Designing a small binder for a TfoX/Sxy family protein

How does a helical minibinder hold a site where greasy and charged side chains lie side by side? On this bacterial TfoX/Sxy family protein, strands and loops offer methionines and aromatic rings among polar groups that are costly to strip of water.

Target sequence: MSNKSEKAQFLQYVLSEVLADIDGISSRAMFGGYGIYKEGIIFAIIADEQLYFKVDQSNRSDYEQYGSHPFVYSQGKTKSTTMSYWELPADIQEDRHEIAKWVEKAYEVSKNRKKNK

Starting binder: SLSPEQREQLREARKKMLEHKAELERQLRAGNTNIPSGRAIQEGGKPTPNAPFWTVEQARRMLKLINKMLDKIEKGMDEDVLEDAKEVLFGMYN

Here is the predicted structure of the unmutated complex.
Amino acid sequence: MSNKSEKAQFLQYVLSEVLADIDGISSRAMFGGYGIYKEGIIFAIIADEQLYFKVDQSNRSDYEQYGSHPFVYSQGKTKSTTMSYWELPADIQEDRHEIAKWVEKAYEVSKNRKKNK
Amino acid sequence: SLSPEQREQLREARKKMLEHKAELERQLRAGNTNIPSGRAIQEGGKPTPNAPFWTVEQARRMLKLINKMLDKIEKGMDEDVLEDAKEVLFGMYN
Repeated sequence: MSNKSEKAQFLQYVLSEVLADIDGISSRAMFGGYGIYKEGIIFAIIADEQLYFKVDQSNRSDYEQYGSHPFVYSQGKTKSTTMSYWELPADIQEDRHEIAKWVEKAYEVSKNRKKNK
Repeated sequence: SLSPEQREQLREARKKMLEHKAELERQLRAGNTNIPSGRAIQEGGKPTPNAPFWTVEQARRMLKLINKMLDKIEKGMDEDVLEDAKEVLFGMYN
């Protein structure tokens, strides 16, 4: 009960505070978290009450400069998988001007992958 | 082109998808309406906040994602396919 309420509260915080000024944002419950979409293209996920944005070589250095790290999940006791979603730095999460830039870049990273497919 | 390590990651991902697909199909065929996620199966089949059970609609959606991903792997193995596979695995276990 409290865990479910905490997950919903964090999603609401992300939608109503972090991404409030950005048009075309939607969310969809995913298996253990949420996917966050811009204009129907996923660019971020919420897992373990943390917000992660899509990263490739074009924006990786931005995240590294803040000491961010990719999301890693376990498939069992000894195996883990590193995803191409990196934790959004707190300084960026709290900065409406910067967040818009980082959202647009993550969206473009995801959009370019879909276009190449 | 993938490194040998990346190819092994993709092969292992394919194996996990096939295993979960078979389990989802078994559950749906049995008429079950509260279906264990991949995490729940790993943890003994009981629901917890981090190991949820899915509705039929969620299970069918995962099955569709798995089938689509398996088709991509069959057509070719590259870095984009590996990244897509990691995302499907995330959904299976989280």

Every structure and outcome here is computed, and none has been checked by experiment. Each design mutates the parent sequence, the best binder so far.

1. What happens with phenylalanine in place of both Arg61 and Leu89, and glutamate in place of Gly91? These binder residues respectively sit near the target's like-charged Arg28, pack against Tyr73 and graze Phe31. Predicted affinity decreases, and no reliable pose emerges. A new charge beside Phe31 may outweigh any relief from repulsion.

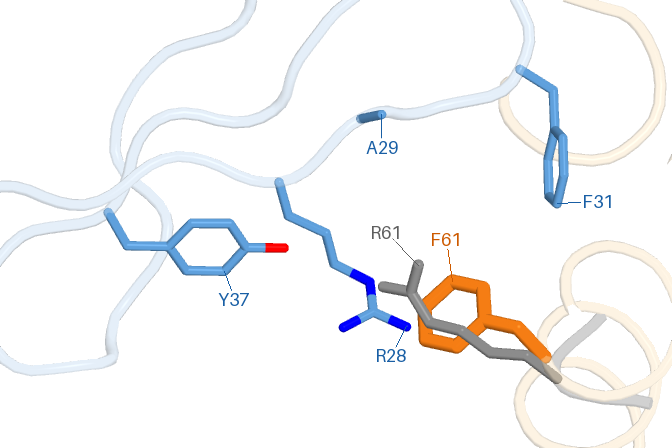
Phenylalanine in place of Arg61 near target Arg28 and Phe31, with old side chains gray, new ones orange and target residues blue. The close-ups each come from a single predicted structure, whose polar contacts are dashed; a bond that most other predictions lack is treated as absent in the text.

2. How about threonine in place of Arg39, tryptophan in place of Met62 and histidine in place of Glu83? The originals hydrogen-bond to the target's Ser74 backbone, touch Phe31 and hydrogen-bond to Ser84, respectively. Computed binding goes down. The pose is uncertain, but lost hydrogen bonds could contribute.

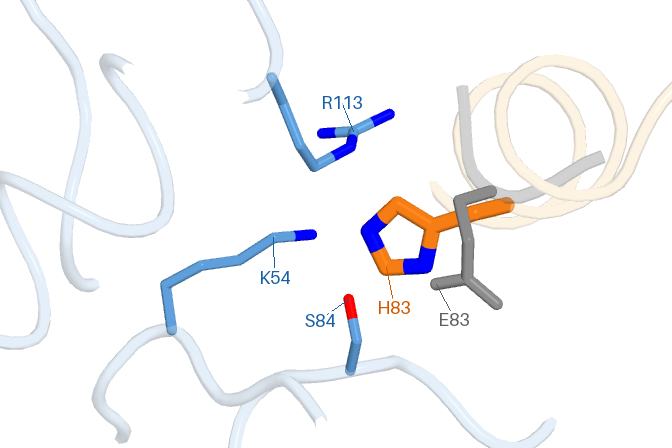
Histidine in place of Glu83, overlaid on the parent's pose, near target Lys54, Ser84 and Arg113.

3. What of alanine in place of Asp84, phenylalanine in place of Glu87 and methionine in place of Gly91? Asp84 pairs with the target's Arg113, Glu87 lies against Met83, and Gly91 skims Phe31. The modelled interface improves, making this the parent sequence. Ala84 loses its salt bridge, but Phe87 meets the target's Met30, Ile42, Ile45 and Met83, while Met91 covers Phe31. Burying this greasy surface probably pays for the loss.

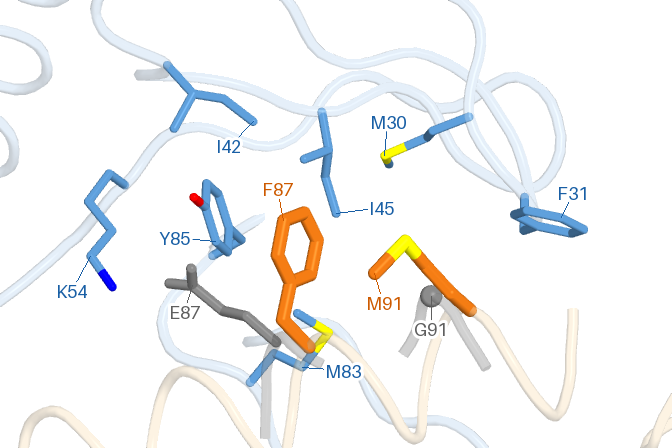
Phenylalanine in place of Glu87 and methionine in place of Gly91, with target Met30, Phe31, Ile42, Ile45 and Met83.

4. What follows from alanine in place of Glu12, which pairs with the target's Lys79, and tryptophan in place of Tyr93, which rests on Gln75? Predicted affinity holds about level, so the parent stays. Trp93 adds the target's Ser74, while Glu12's salt bridge and binder Gln42's contacts with Gln75 vanish. Gains and losses may cancel.

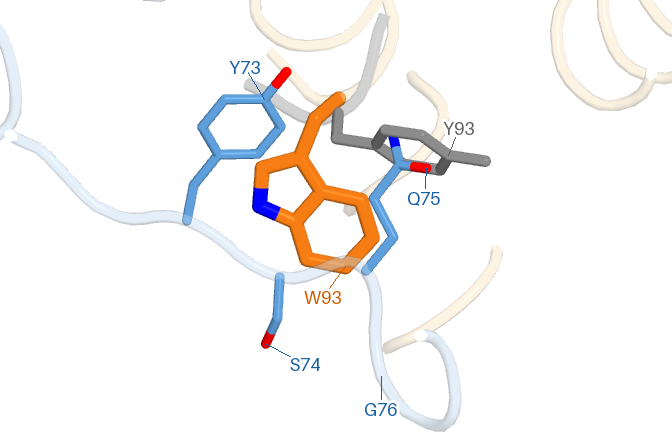
Tryptophan in place of Tyr93, beside target Ser74 and Gln75.

5. Where do histidine in place of Phe90 and phenylalanine in place of Met91 lead? Phe90 nestles among target residues including Met30, Ala47, Phe71, Tyr73 and Met83; Met91 touches Phe31. The calculation strongly disfavors the pair and cannot settle on a pose. Polar histidine plausibly suits that oily pocket poorly.

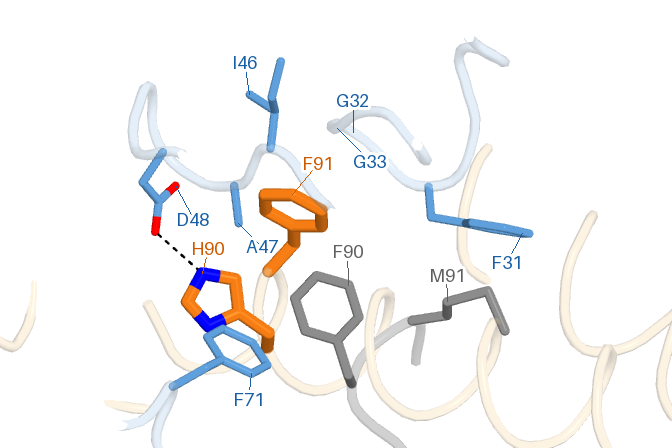
Histidine in place of Phe90 and phenylalanine in place of Met91, near target Phe31, Ala47 and Phe71.

6. What about aspartate in place of Glu79, whose backbone bonds to the target's Arg113, and tyrosine in place of Phe87, which lies in the Ile42 patch? Computed binding goes down, without a dependable pose. Burying a hydroxyl among hydrocarbons is one possible cost.

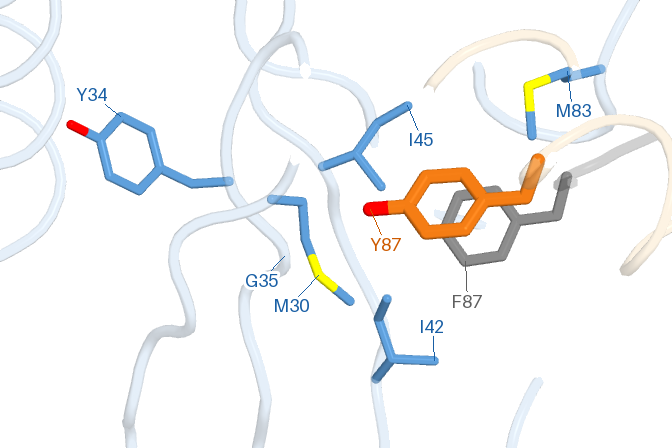
Tyrosine in place of Phe87, near target Met30, Ile42, Ile45 and Met83.

7. How does the binder fare with tyrosine in place of Trp54 and alanine in place of Leu65, both neighbors of the target's Phe31? The modelled interface deteriorates and its geometry becomes doubtful. Both replacements are smaller and may leave that ring exposed.

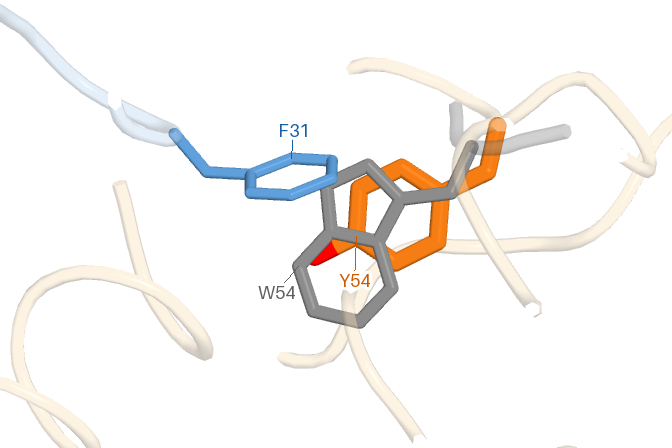
Tyrosine in place of Trp54, beside target Phe31.

8. What comes of aspartate in place of Ala84, which has no steady partner, and isoleucine in place of Asn94, whose backbone bonds to the target's Gly32? Predicted affinity increases, and both mutations are carried forward. Asp84 restores the salt bridge to the target's Arg113; Ile94 keeps the backbone bond and also packs against Gly32. Either could account for the gain.

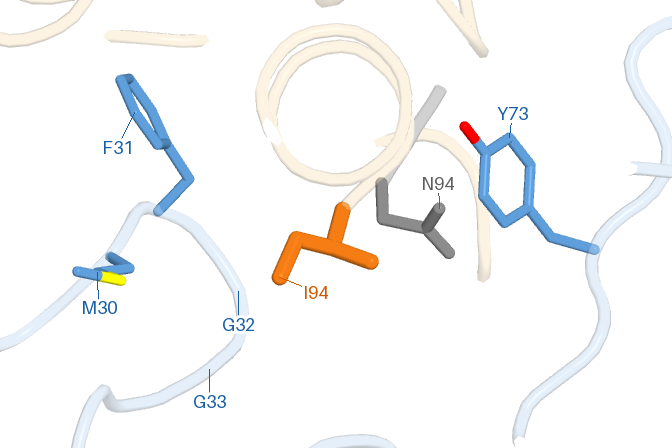
Isoleucine in place of Asn94, near target Phe31, Gly32 and Gly33.

9. What do arginine in place of Glu83 and aspartate in place of Phe90 do? Glu83 engages the target's Lys54 and Ser84, and Phe90 fills the pocket by Phe71. Computed binding goes down sharply, leaving no trustworthy pose. Arginine would face a like charge, and aspartate would bury one.

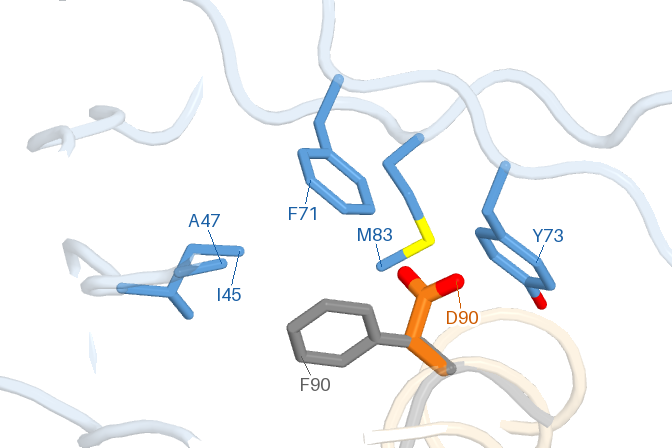
Aspartate in place of Phe90, overlaid on the parent's pose, among target Ile45, Phe71 and Tyr73.

10. How do methionine in place of Gln58 and valine in place of Met62 work out, where both originals touch the target's Phe31? The design is disfavored by the calculation. Both contacts survive, leaving the decline unexplained, though valine's branching generally suits helices poorly.

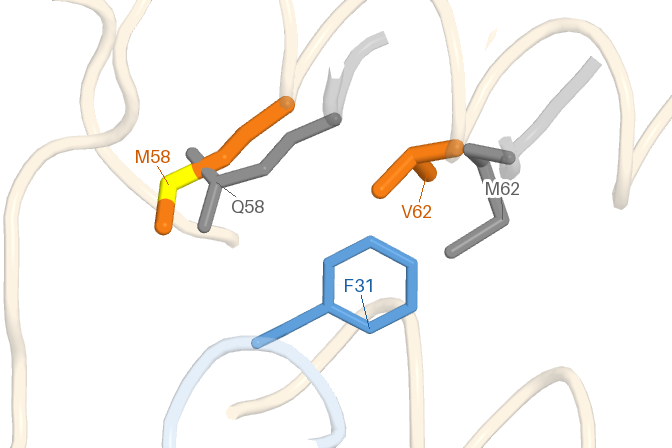
Methionine in place of Gln58 and valine in place of Met62, with target Phe31.

11. What about isoleucine in place of Arg61, threonine in place of Glu83 and valine in place of Phe90? Arg61 now contacts the target's Ala29 backbone and Phe31, Glu83 holds Lys54 and Ser84, and Phe90 occupies its pocket. Predicted affinity decreases steeply, with no credible pose. Polar links are probably lost, and valine may underfill the pocket.

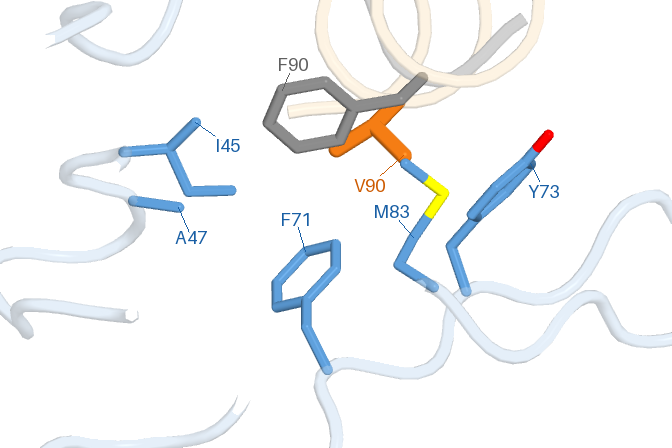
Valine in place of Phe90, among target Ile45, Phe71 and Tyr73.

12. And tyrosine in place of Glu43, which lacks a steady contact, with leucine in place of Phe90, the pocket's occupant? The modelled interface improves, giving a new parent. Leu90 touches the target's Ile45, Phe71 and Tyr85, while Tyr43 finds no lasting partner. The pocket apparently needs no ring, though neither mutation is tested alone.

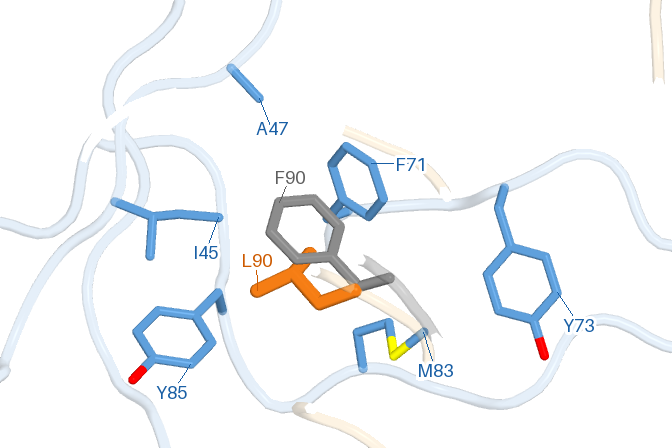
Leucine in place of Phe90, among target Ile45, Phe71 and Tyr85.

13. What happens with glutamine in place of Leu89, which covers the target's Tyr73 and Met83, and isoleucine in place of Leu90, which meets Ile45, Phe71 and Tyr85? Computed binding goes down. Gln89 hydrogen-bonds to Tyr73 but leaves Met83, which Ile90 picks up. The new bond may not repay glutamine's loss of water.

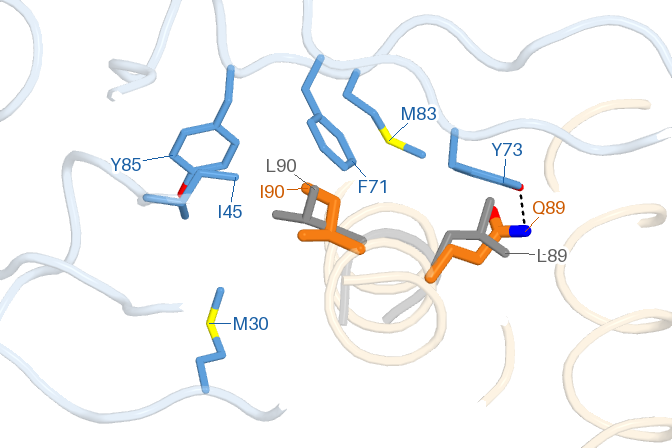
Glutamine in place of Leu89 and isoleucine in place of Leu90, near target Phe71, Tyr73 and Met83.

14. What results from isoleucine in place of Phe87 and methionine in place of Tyr93? The first ring contacts the target's Met30, Ile42 and Tyr85, the second Tyr73. The modelled interface deteriorates badly, and the binder's placement is unresolved. Broad, flat side chains may matter at either position.

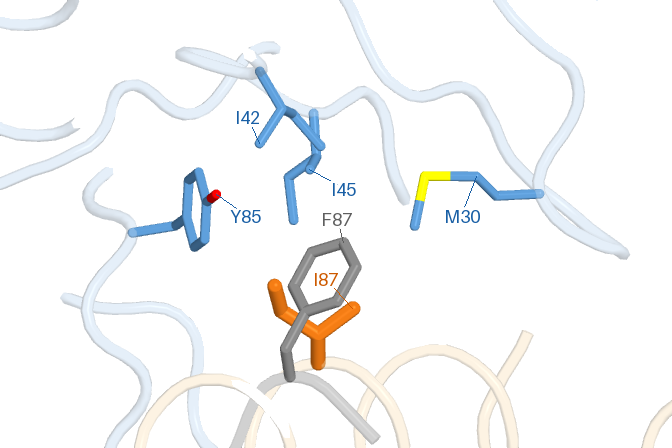
Isoleucine in place of Phe87, near target Met30, Ile42 and Tyr85.

15. How about lysine in place of Arg39, now paired with the target's Asp48, and phenylalanine in place of Leu89, over Tyr73 and Met83? Predicted affinity decreases markedly. Yet the salt bridge persists and Phe89 adds the target's Thr81, so the contacts offer no explanation.

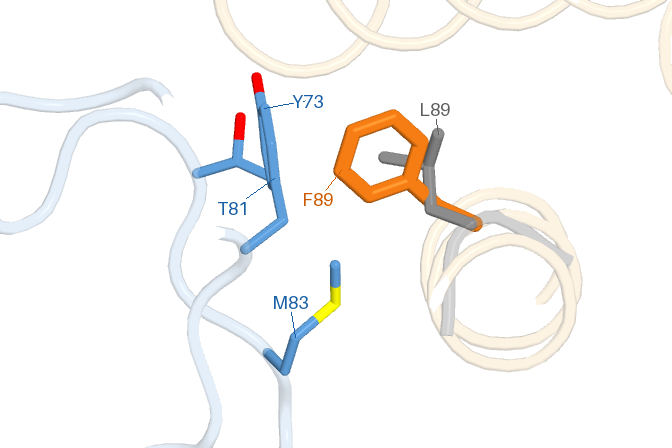
Phenylalanine in place of Leu89, with target Tyr73, Thr81 and Met83.

16. What of phenylalanine in place of Lys86 and valine in place of Ile94? Lys86 lies along the target's Thr81 and Met83 and bonds to the Thr82 backbone; Ile94 touches Ala47 and Phe71. The calculation heavily disfavors this design and finds no convincing pose. Phenylalanine cannot donate lysine's side-chain hydrogen bond, and valine may fall short.

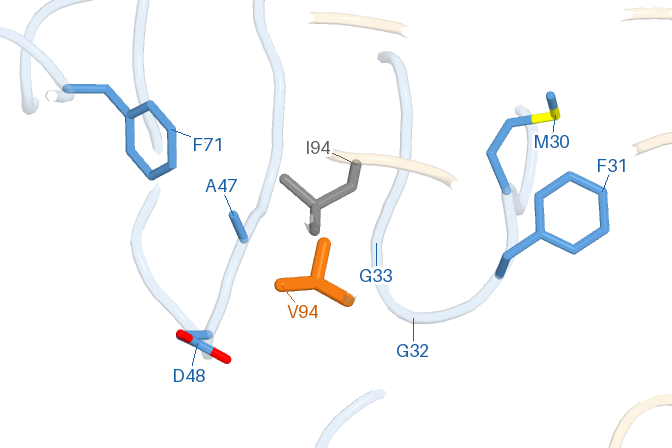
Valine in place of Ile94, near target Ala47 and Phe71.

17. Where do we land with tryptophan in place of Asp84, partner of the target's Arg113, and isoleucine in place of Leu89, neighbor of Tyr73 and Met83? Computed binding is essentially unchanged, and the parent remains. Ile89 keeps both contacts, while Trp84 rests on the target's Lys117, perhaps offsetting the lost salt bridge.

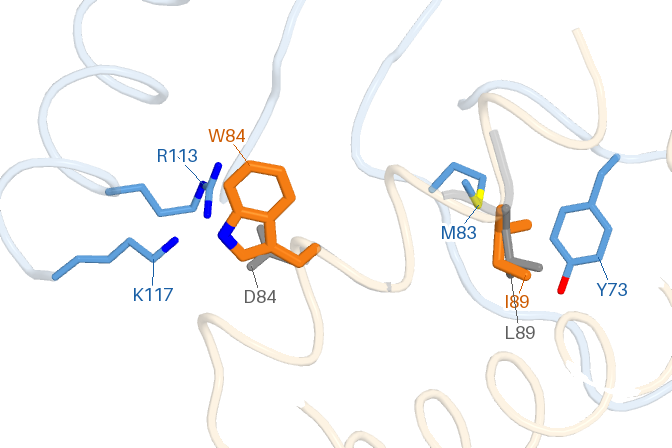
Tryptophan in place of Asp84 and isoleucine in place of Leu89, with target Tyr73, Met83, Arg113 and Lys117.

18. What follows from histidine in place of Gln9, which touches the target's Thr81, and isoleucine in place of Met62, which touches Phe31? Predicted affinity decreases greatly. His9 loses its contact, whereas Ile62 keeps Phe31. Every design replacing Met62 falls behind, suggesting its flexible chain fits well, though other mutations always accompany the change.

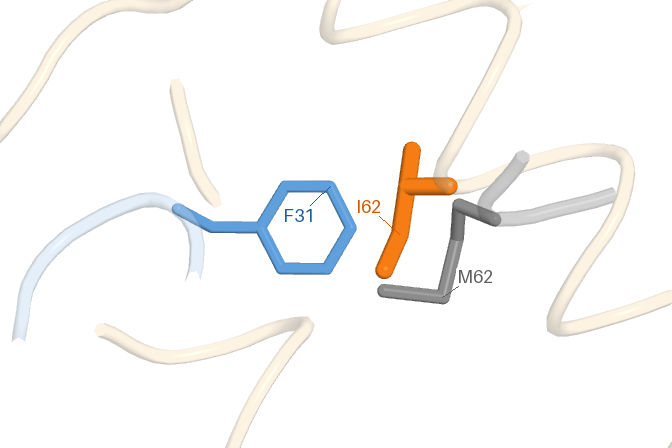
Isoleucine in place of Met62, beside target Phe31.

19. What do alanine in place of Gly38 and tryptophan in place of Phe53 do, when neither original steadily touches the target? The modelled interface improves, and both are kept. Neither replacement makes a steady contact, but binder Gln42, Pro52 and Leu90 gain the target's Tyr73 backbone, Gly32 and Met83, respectively. The effect is presumably indirect, perhaps through a steadier binder fold.

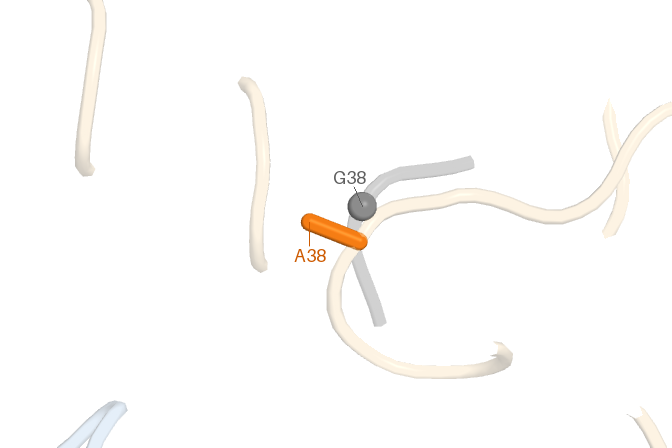
Alanine in place of Gly38, with no target residue close enough to draw.

Design 19 is the best overall, with a confidently modelled interface and far better predicted binding than the start.

Final binder: SLSPEQREQLREARKKMLEHKAELERQLRAGNTNIPSARAIQYGGKPTPNAPWWTVEQARRMLKLINKMLDKIEKGMDEDVLEDAKFVLLMMYI

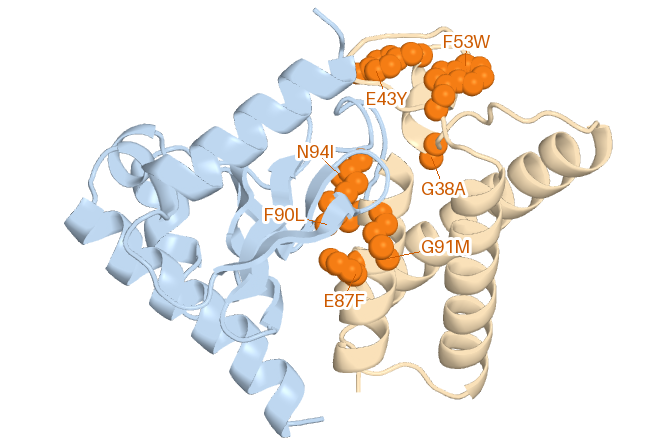
The final complex, with target pale blue, binder pale orange and side chains that differ from the start as orange spheres.

So what does this target want? The predictions favor a nonpolar face on the binder's fourth helix and tail: Phe87 against the target's Met30, Ile42 and Tyr85; Leu90 against Ile45, Phe71, Met83 and Tyr85; and Leu89, Tyr93 and Ile94 around Phe71 and Tyr73. The target's Phe31 is best enclosed by binder Trp54, Gln58, Arg61, Met62, Leu65 and Met91.

At the rim, they favor acidic Glu83 for the target's Lys54, a donor such as Lys86 for its Thr82 backbone, and Asp84 for its Arg113, although that last pairing appears replaceable. With the caution that mutations always come in groups, they advise against polar or very small side chains at binder position 90, departures from Phe87 or Met62, phenylalanine at 89 and loss of the acid at 83.